# Substitutions in a minibinder for a putative adenylate kinase

The target is a putative adenylate kinase from Methanosarcina acetivorans.

Target sequence: MLIGLTGTPGTGKTSVSKLLEKKRQWKIIHLNELIKEEHLYTEVDEKRDSVVADMELVRSRLPELINEMEKEPANKVVILESHLAHYITDIVIVLRAYPPELKKRLEKRGYSEEKVNENAEAESIDLILAEAFEWCDKVFEINTTGRTAEETAGDVEKIIDSLLSGKEEQLQEYGPGSLDWIDSVP

Starting binder sequence: GPLSKAEVEEAVSLLEEYADEVKDLNEELYNIILEAIEIVKAGLSPRELIAKLYEILDKLDAVETDNPEVKKLILKTIGGGMKAIIRSK

This is the structural model for those sequences.
């Protein structure tokens, strides 16, 4: 089963995915690292210290990598971790964070003021949620505000375990569209 | 929590009041407010609404006067409408 783990940079995708890999031995594809390592991009955005992904190359490369991972009988779950995962997977979990808290997390990581503000704005207007709703068949949301990576990983586990057992009716609390950040806008 | 349909409609009514107040004082702001009201009524998809919201926020940032109350009402109107579509599915 392929699951996308998406969200604005700073919502905890990487930390959560690493915890799940260690705890559950689920395979994680860190897509941003893959894009850079295998040159799956069209250009470099030097102002943002990032690359512009080539989604045709990404979509052609990923099936090969996923097929190799699924050859192992123990690899029942593959998590695609990226703020781009919702363009690729049919099932996505969107991590959300209160924009002022998101800013603090990104500042601690040494992001430029421009990059911090850009990501906080994107989170405040629900950008990734709206994109996920358009592209994905199943969308789940997790509010990470004021919570540890371990707590968020627990919610991700609950979603994935319920999907594996066919008990999706237990996931109503993770339904999309219930978070509102308007009070965080200056 | 997420805005109800009634709360989005209230935000539209407040935007209309602001438009009346600024009509003869700040034509640029007046036109931005009217555009926001028309966008939520246009039957757009969530992705289309976000694209329009970015355009409106850029225009609002270019207005010389800081308008935080108008900005919040625009977000309630367009963002609230978008999330209502998402929840209805």
């Amino acid at each position: 089963m392929l699951i996308g783990l998406t969200g604005t940079p700073g919502t905890g995708k990487t930390s959560v995915s690493k915890l799940l890999e260690k705890k559950r031995q689920w395979k994680i594809i860190h897509l941003n690292e893959l894009i850079k390592e295998e040159h799956l991009y069209t250009e470099v955005d030097e102002k943002r210290d990032s690359v512009v992904a080539d989604m045709e190359l990404v979509r052609s490369r990923l099936p090969e990598l996923i097929n190799e991972m699924e050859k192992e009988p123990a690899n029942k779950v593959v998590i695609l971790e990226s703020h781009l995962a919702h363009y690729i997977t049919d099932i996505v979990i969107v991590l959300r964070a209160y924009p002022p808290e998101l800013k603090k997390r990104l500042e601690k990581r040494g992001y430029s003021e421009e990059k911090v503000n850009e990501n906080a704005e994107a989170e405040s207007i629900d950008l990734i949620l709206a994109e996920a709703f358009e592209w994905c068949d199943k969308v789940f949301e997790i509010n990470t505000t004021g919570r540890t990576a371990e707590e968020t990983a627990g919610d991700v586990e609950k979603i994935i375990d319920s999907l594996l057992s066919g008990k999706e009716e237990q996931l109503q609390e993770y339904g999309p569209g219930s978070l509102d950040w308007i009070d965080s806008v200056p | 929590g997420p805005l109800s349909k009634a709360e989005v409609e209230e935000a539209v009514s407040l935007l209309e009041e602001y438009a009346d107040e600024v009509k003869d004082l700040n034509e640029e702001l007046y036109n931005i407010i009217l555009e926001a009201i028309e966008i939520v009524k246009a039957g757009l998809s969530p992705r289309e609404l976000i694209a329009k919201l970015y355009e409106i926020l850029d225009k609002l940032d270019a207005v010389e006067t800081d308008n935080p109350e108008v900005k919040k009402l625009i977000l309630k109107t367009i963002g609230g409408g978008m999330k209502a579509i998402i929840r209805s599915k």

All structures and binding outcomes here are computed predictions, not experimental measurements.

1. Q: Is the starting binder, our first baseline, improved by Ile86Asn? A: It appears not; predicted binding worsens greatly. Ile86, on binder helix 4, rests against the target's Leu129, Phe133 and Pro176. With asparagine, the binder cannot be placed reliably, probably because a polar amide suits this hydrophobic patch poorly.

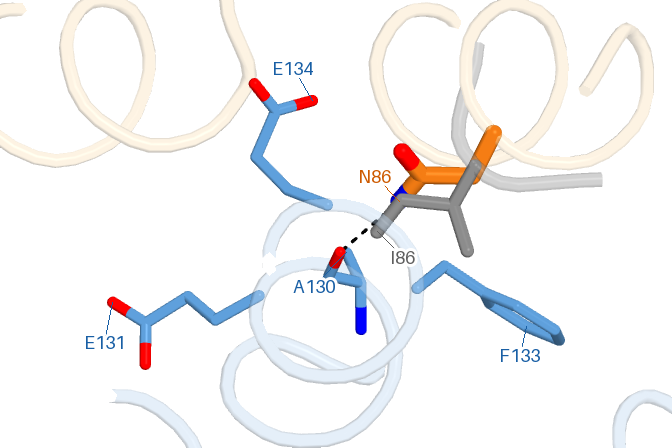
Ile86Asn near target Ala130, Phe133 and Glu134, with the old binder overlaid on the new pose, the old side chain gray, the new orange and target residues blue. Only one of the repeated predictions is pictured each time, with dashes for its possible hydrogen bonds; the discussion ignores those that don't recur across predictions.

2. Q: Does Leu14Arg + Met82His make this a weaker binder? A: Yes, far weaker by prediction. Leu14, on binder helix 1, has no lasting target contact, while Met82, on helix 4, touches target Asp126. The candidate finds no dependable binding position, and neither substitution can be blamed individually.

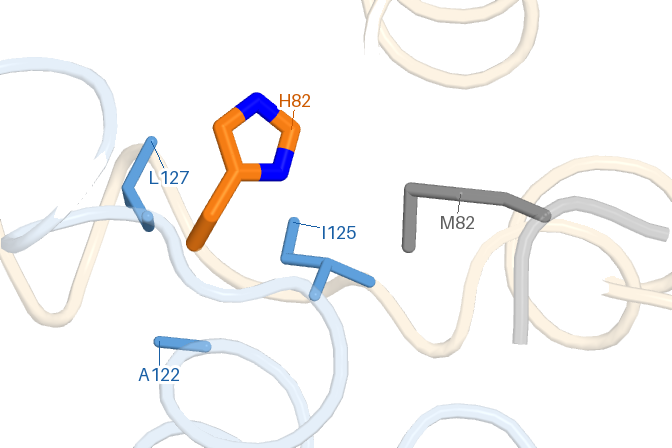
Met82His near target Ala122, Ile125 and Leu127, with the old binder overlaid on the new pose.

3. Q: Is Arg47Asn beneficial, detrimental or neutral? A: Neutral, as modelled, so Arg47 stays. This helix 3 residue trades a salt bridge with target Glu134 for a hydrogen bond to it. One polar link seems to serve as well as the other.

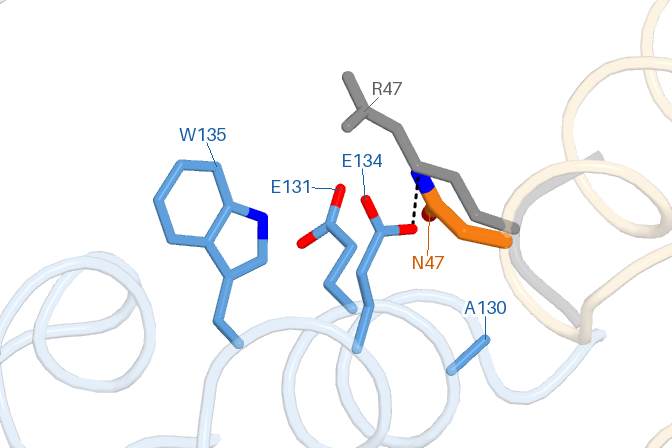
Arg47Asn beside target Ala130, Glu131, Glu134 and Trp135.

4. Q: Is Leu57Arg an improvement or a regression? A: Neither; predicted binding is on par, and the baseline stands. Leu57, on helix 3, only grazes target Ile125, whereas arginine forms a salt bridge with target Glu121. Lost packing against the target's Leu127 and Val185 may offset that gain.

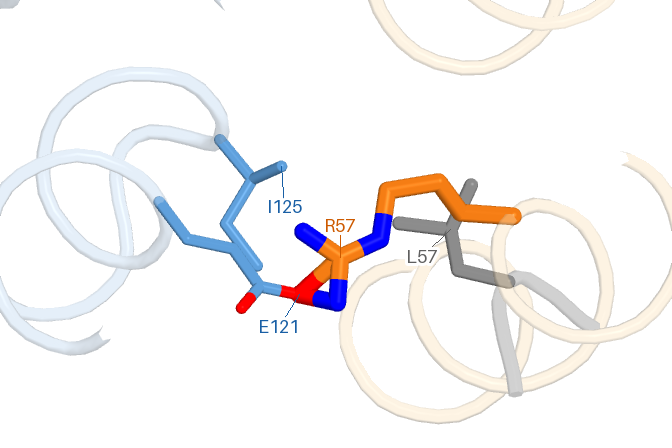
Leu57Arg with target Glu121 and Ile125.

5. Q: Would Gly80Val + Met82His outcompete the baseline? A: Plausibly; it is predicted to bind better and becomes the baseline. On helix 4, Val80 brushes target Ile182, where glycine had no steady contact. His82 exchanges methionine's contact with target Asp126 for packing against Ile125, Leu127 and Ala130, plus a hydrogen bond to the Ile125 backbone. The binder shifts, drawing its Pro46 and Arg47 off the target. Histidine's contacts may explain the gain, but this candidate cannot separate the two substitutions.

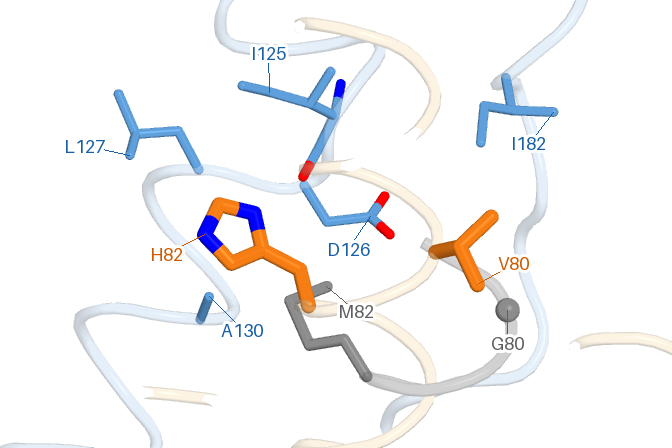
Gly80Val + Met82His among target Ile125, Asp126, Leu127, Ala130 and Ile182.

6. Q: Does Gly79Met improve complementarity at the interface? A: No, modelled binding worsens sharply. Gly79, on helix 4, lightly touches target Ile125 and Ile182. With methionine, no reliable complex emerges, suggesting that the helix lies too close to the target here for a long side chain.

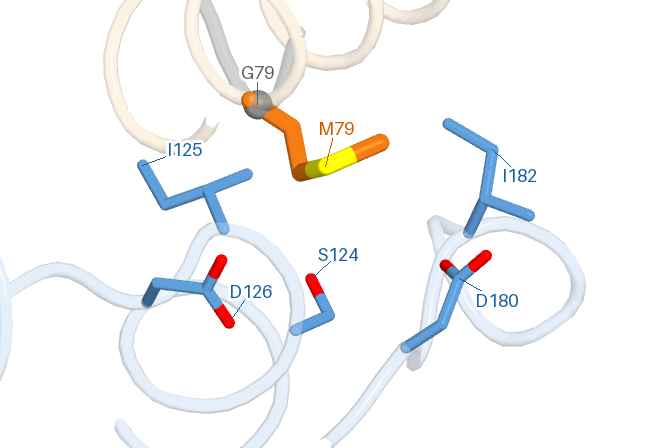
Gly79Met near target Ser124, Ile125, Asp126, Asp180 and Ile182.

7. Q: Is the binder improved by His82Val? A: It appears not; predicted binding is far worse. Valine loses histidine's packing and its hydrogen bond to target Ile125, and the binder shifts again. This short side chain cannot hydrogen-bond and probably lacks the reach to fill the site.

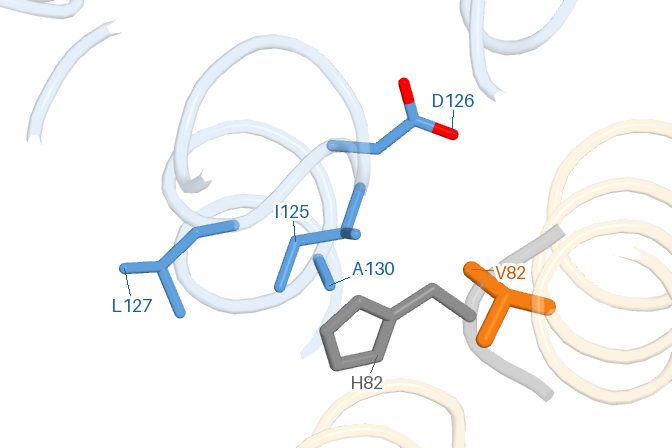
His82Val beside target Ile125, Asp126, Leu127 and Ala130.

8. Q: Might Lys89Arg make this a weaker binder? A: Not weaker, just equivalent in the prediction, so Lys89 stays. At the binder's terminal loop, both side chains lie against target Phe133. The hydrogen bond to that residue's backbone disappears, but binder Arg87 gains one to the backbone of target Gly177, perhaps compensating.

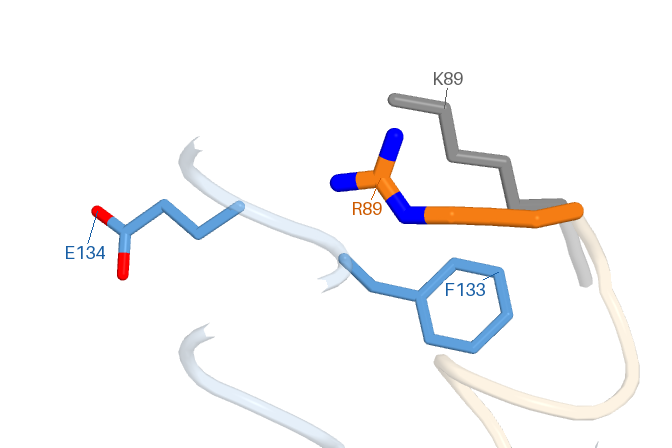
Lys89Arg with target Phe133 and Glu134.

9. Q: Which label fits Leu75Tyr: beneficial, detrimental or neutral? A: Detrimental, as computed. Leu75, on helix 4, nestles against target Glu121, Ile125 and Val185. Tyrosine loses the Val185 contact, as does neighbouring binder Lys76. The larger, rigid ring probably fits this space less well.

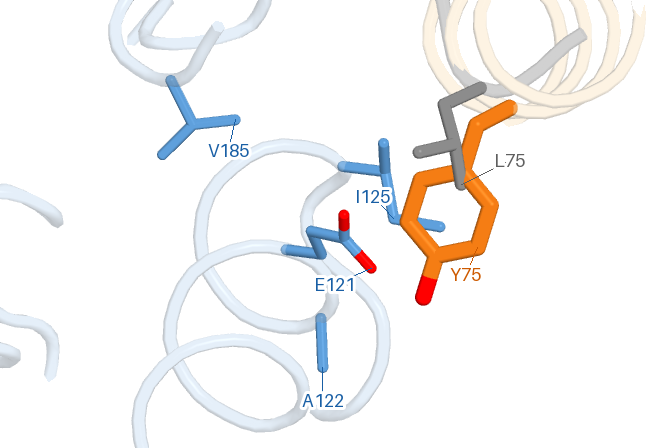
Leu75Tyr among target Glu121, Ala122, Ile125 and Val185.

10. Q: Is His82Gln an improvement or a regression? A: A large predicted regression, with no trustworthy placement of the binder. Glutamine could in principle donate a hydrogen bond to the backbone of target Ile125, so histidine's flat ring, set against target Leu127 and Ala130, probably matters too.

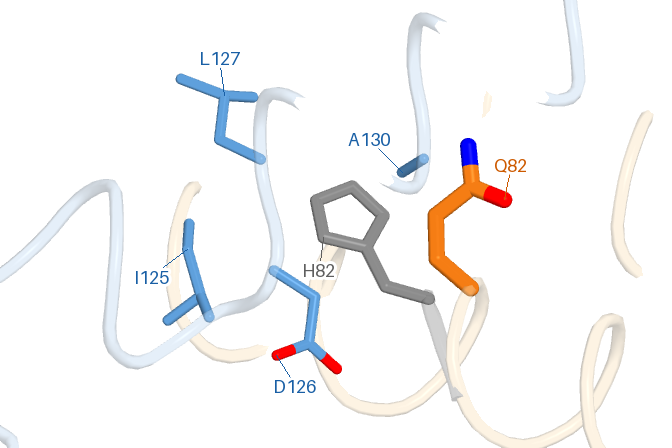
His82Gln beside target Ile125, Asp126, Leu127 and Ala130.

11. Q: Would Glu10Asn outcompete the baseline? A: Yes, it is expected to bind better, and it is carried forward. Glu10, on helix 1, holds a negative charge near target Asp180. Neutral asparagine hardly touches that residue, so the benefit likely comes from relieving repulsion.

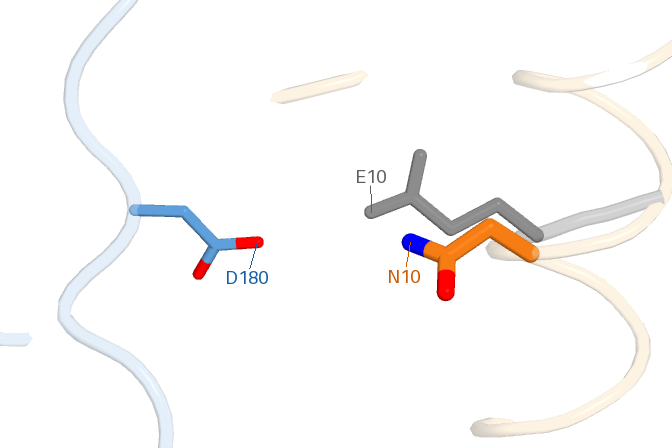
Glu10Asn near target Asp180.

12. Q: Does Leu34Met + Lys76Tyr improve complementarity? A: No, predicted binding worsens. Position 34, on helix 2, has no lasting target contact either way. On helix 4, Lys76 lies along target Ile182 and Val185; tyrosine keeps the former contact but swaps the latter for a hydrogen bond to the Val185 backbone. That trade may be unfavourable, or methionine may disturb the binder's fold.

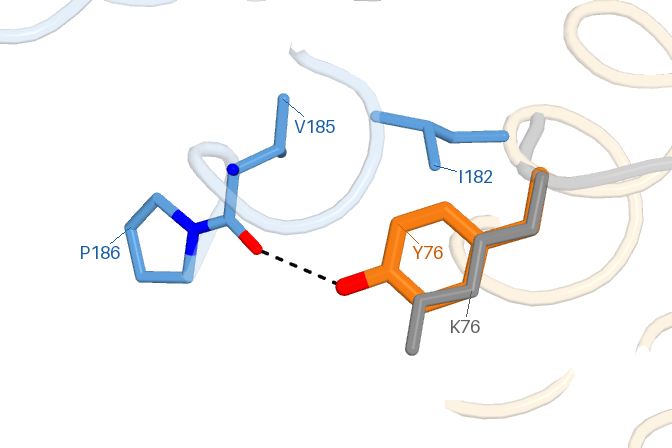
Lys76Tyr with target Ile182, Val185 and Pro186.

13. Q: Is the binder improved by Lys89Asn? A: It appears not; modelled binding is about the same, and lysine is kept. Asparagine still leans on target Phe133, suggesting that the binder's last residue needs neither length nor positive charge.

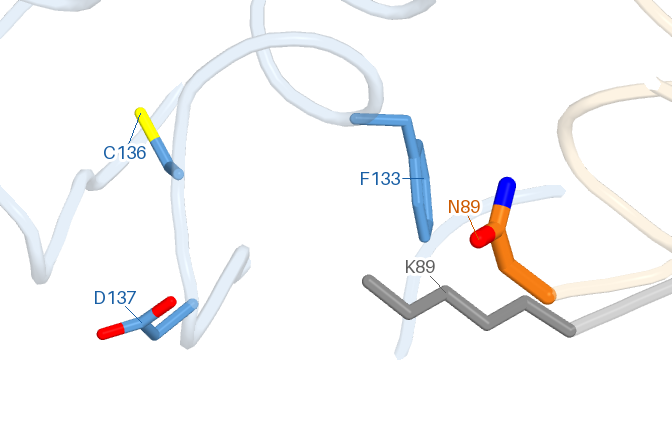
Lys89Asn near target Phe133, Cys136 and Asp137.

14. Q: Does Leu14Arg make this a weaker binder? A: Far stronger, in fact, by prediction, and it becomes the baseline. Where leucine had no steady contact, arginine forms salt bridges with target Asp180 and Asp183 and rests against Ile182. The same substitution accompanied Met82His in candidate 2, so its value may depend on the binder's Val80, Asn10 or both.

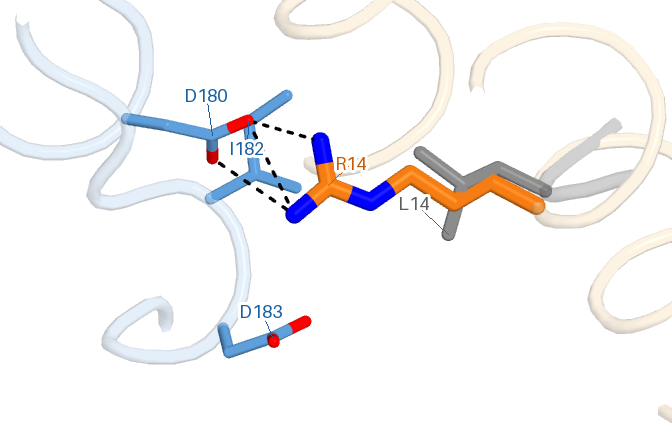
Leu14Arg beside target Asp180, Ile182 and Asp183.

15. Q: Is Arg14Lys beneficial, detrimental or neutral? A: Detrimental to predicted binding. Lysine preserves the salt bridges but loses the contact with target Ile182, while binder Leu75 and Lys76 lose target Val185. Charge alone seems insufficient; arginine's longer, broader side chain also supplies packing.

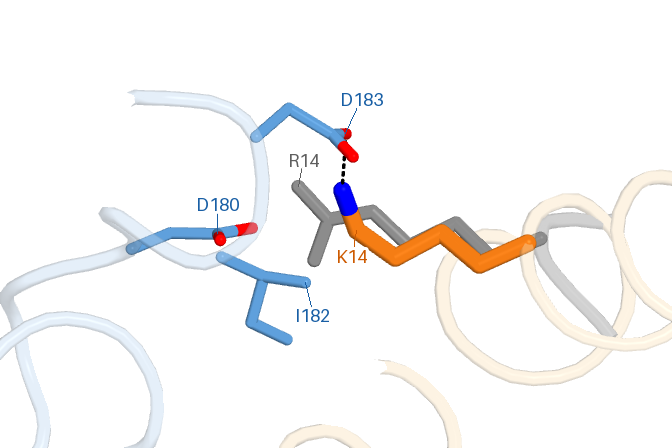
Arg14Lys beside target Asp180, Ile182 and Asp183.

16. Q: Is Ile85Val an improvement or a regression? A: A large regression in computed binding. Ile85, on helix 4, presses against target Phe133, whereas valine, one carbon smaller, only skims it and Ala130. Binder Arg14 also loses its salt bridges and packing, suggesting that a small gap here unsettles distant contacts.

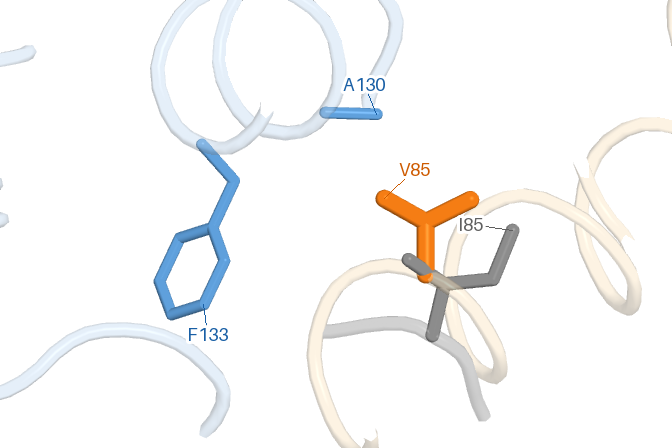
Ile85Val with target Ala130 and Phe133.

The best design is candidate 14, carrying Glu10Asn + Leu14Arg + Gly80Val + Met82His. It is predicted to bind far better than the start, with a confidently modelled interface.

Final sequence: GPLSKAEVENAVSRLEEYADEVKDLNEELYNIILEAIEIVKAGLSPRELIAKLYEILDKLDAVETDNPEVKKLILKTIGVGHKAIIRSK

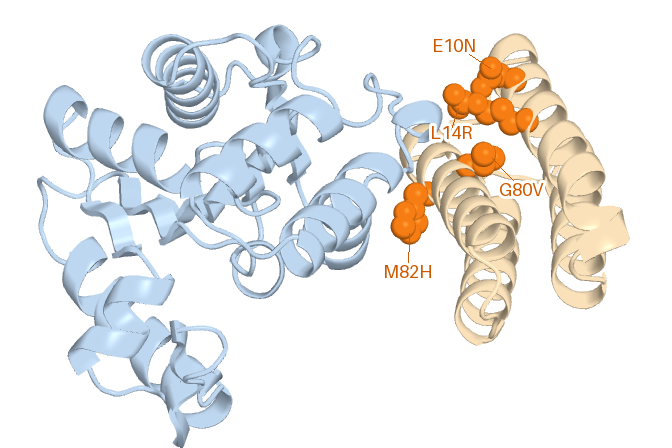
The final complex, with the target pale blue, the binder pale orange and side chains that differ from the start as orange spheres.

What does this target want? The predictions favour a closely fitting binder helix 4: Leu75 against target Ile125 and Val185, Ile85 and Ile86 against target Phe133, and His82 combining ring packing with a hydrogen bond to the target's backbone. Lys76 and Val80 belong to this arrangement, though neither is tested alone. On helix 1, they favour arginine at 14 and a neutral residue at 10, facing the target's acidic stretch around Asp180. Binder position 89 is tolerant.

The predictions disfavour bulk at binder Gly79 or Leu75, shortening Ile85, a polar residue in place of Ile86, valine or glutamine for His82, and lysine for Arg14.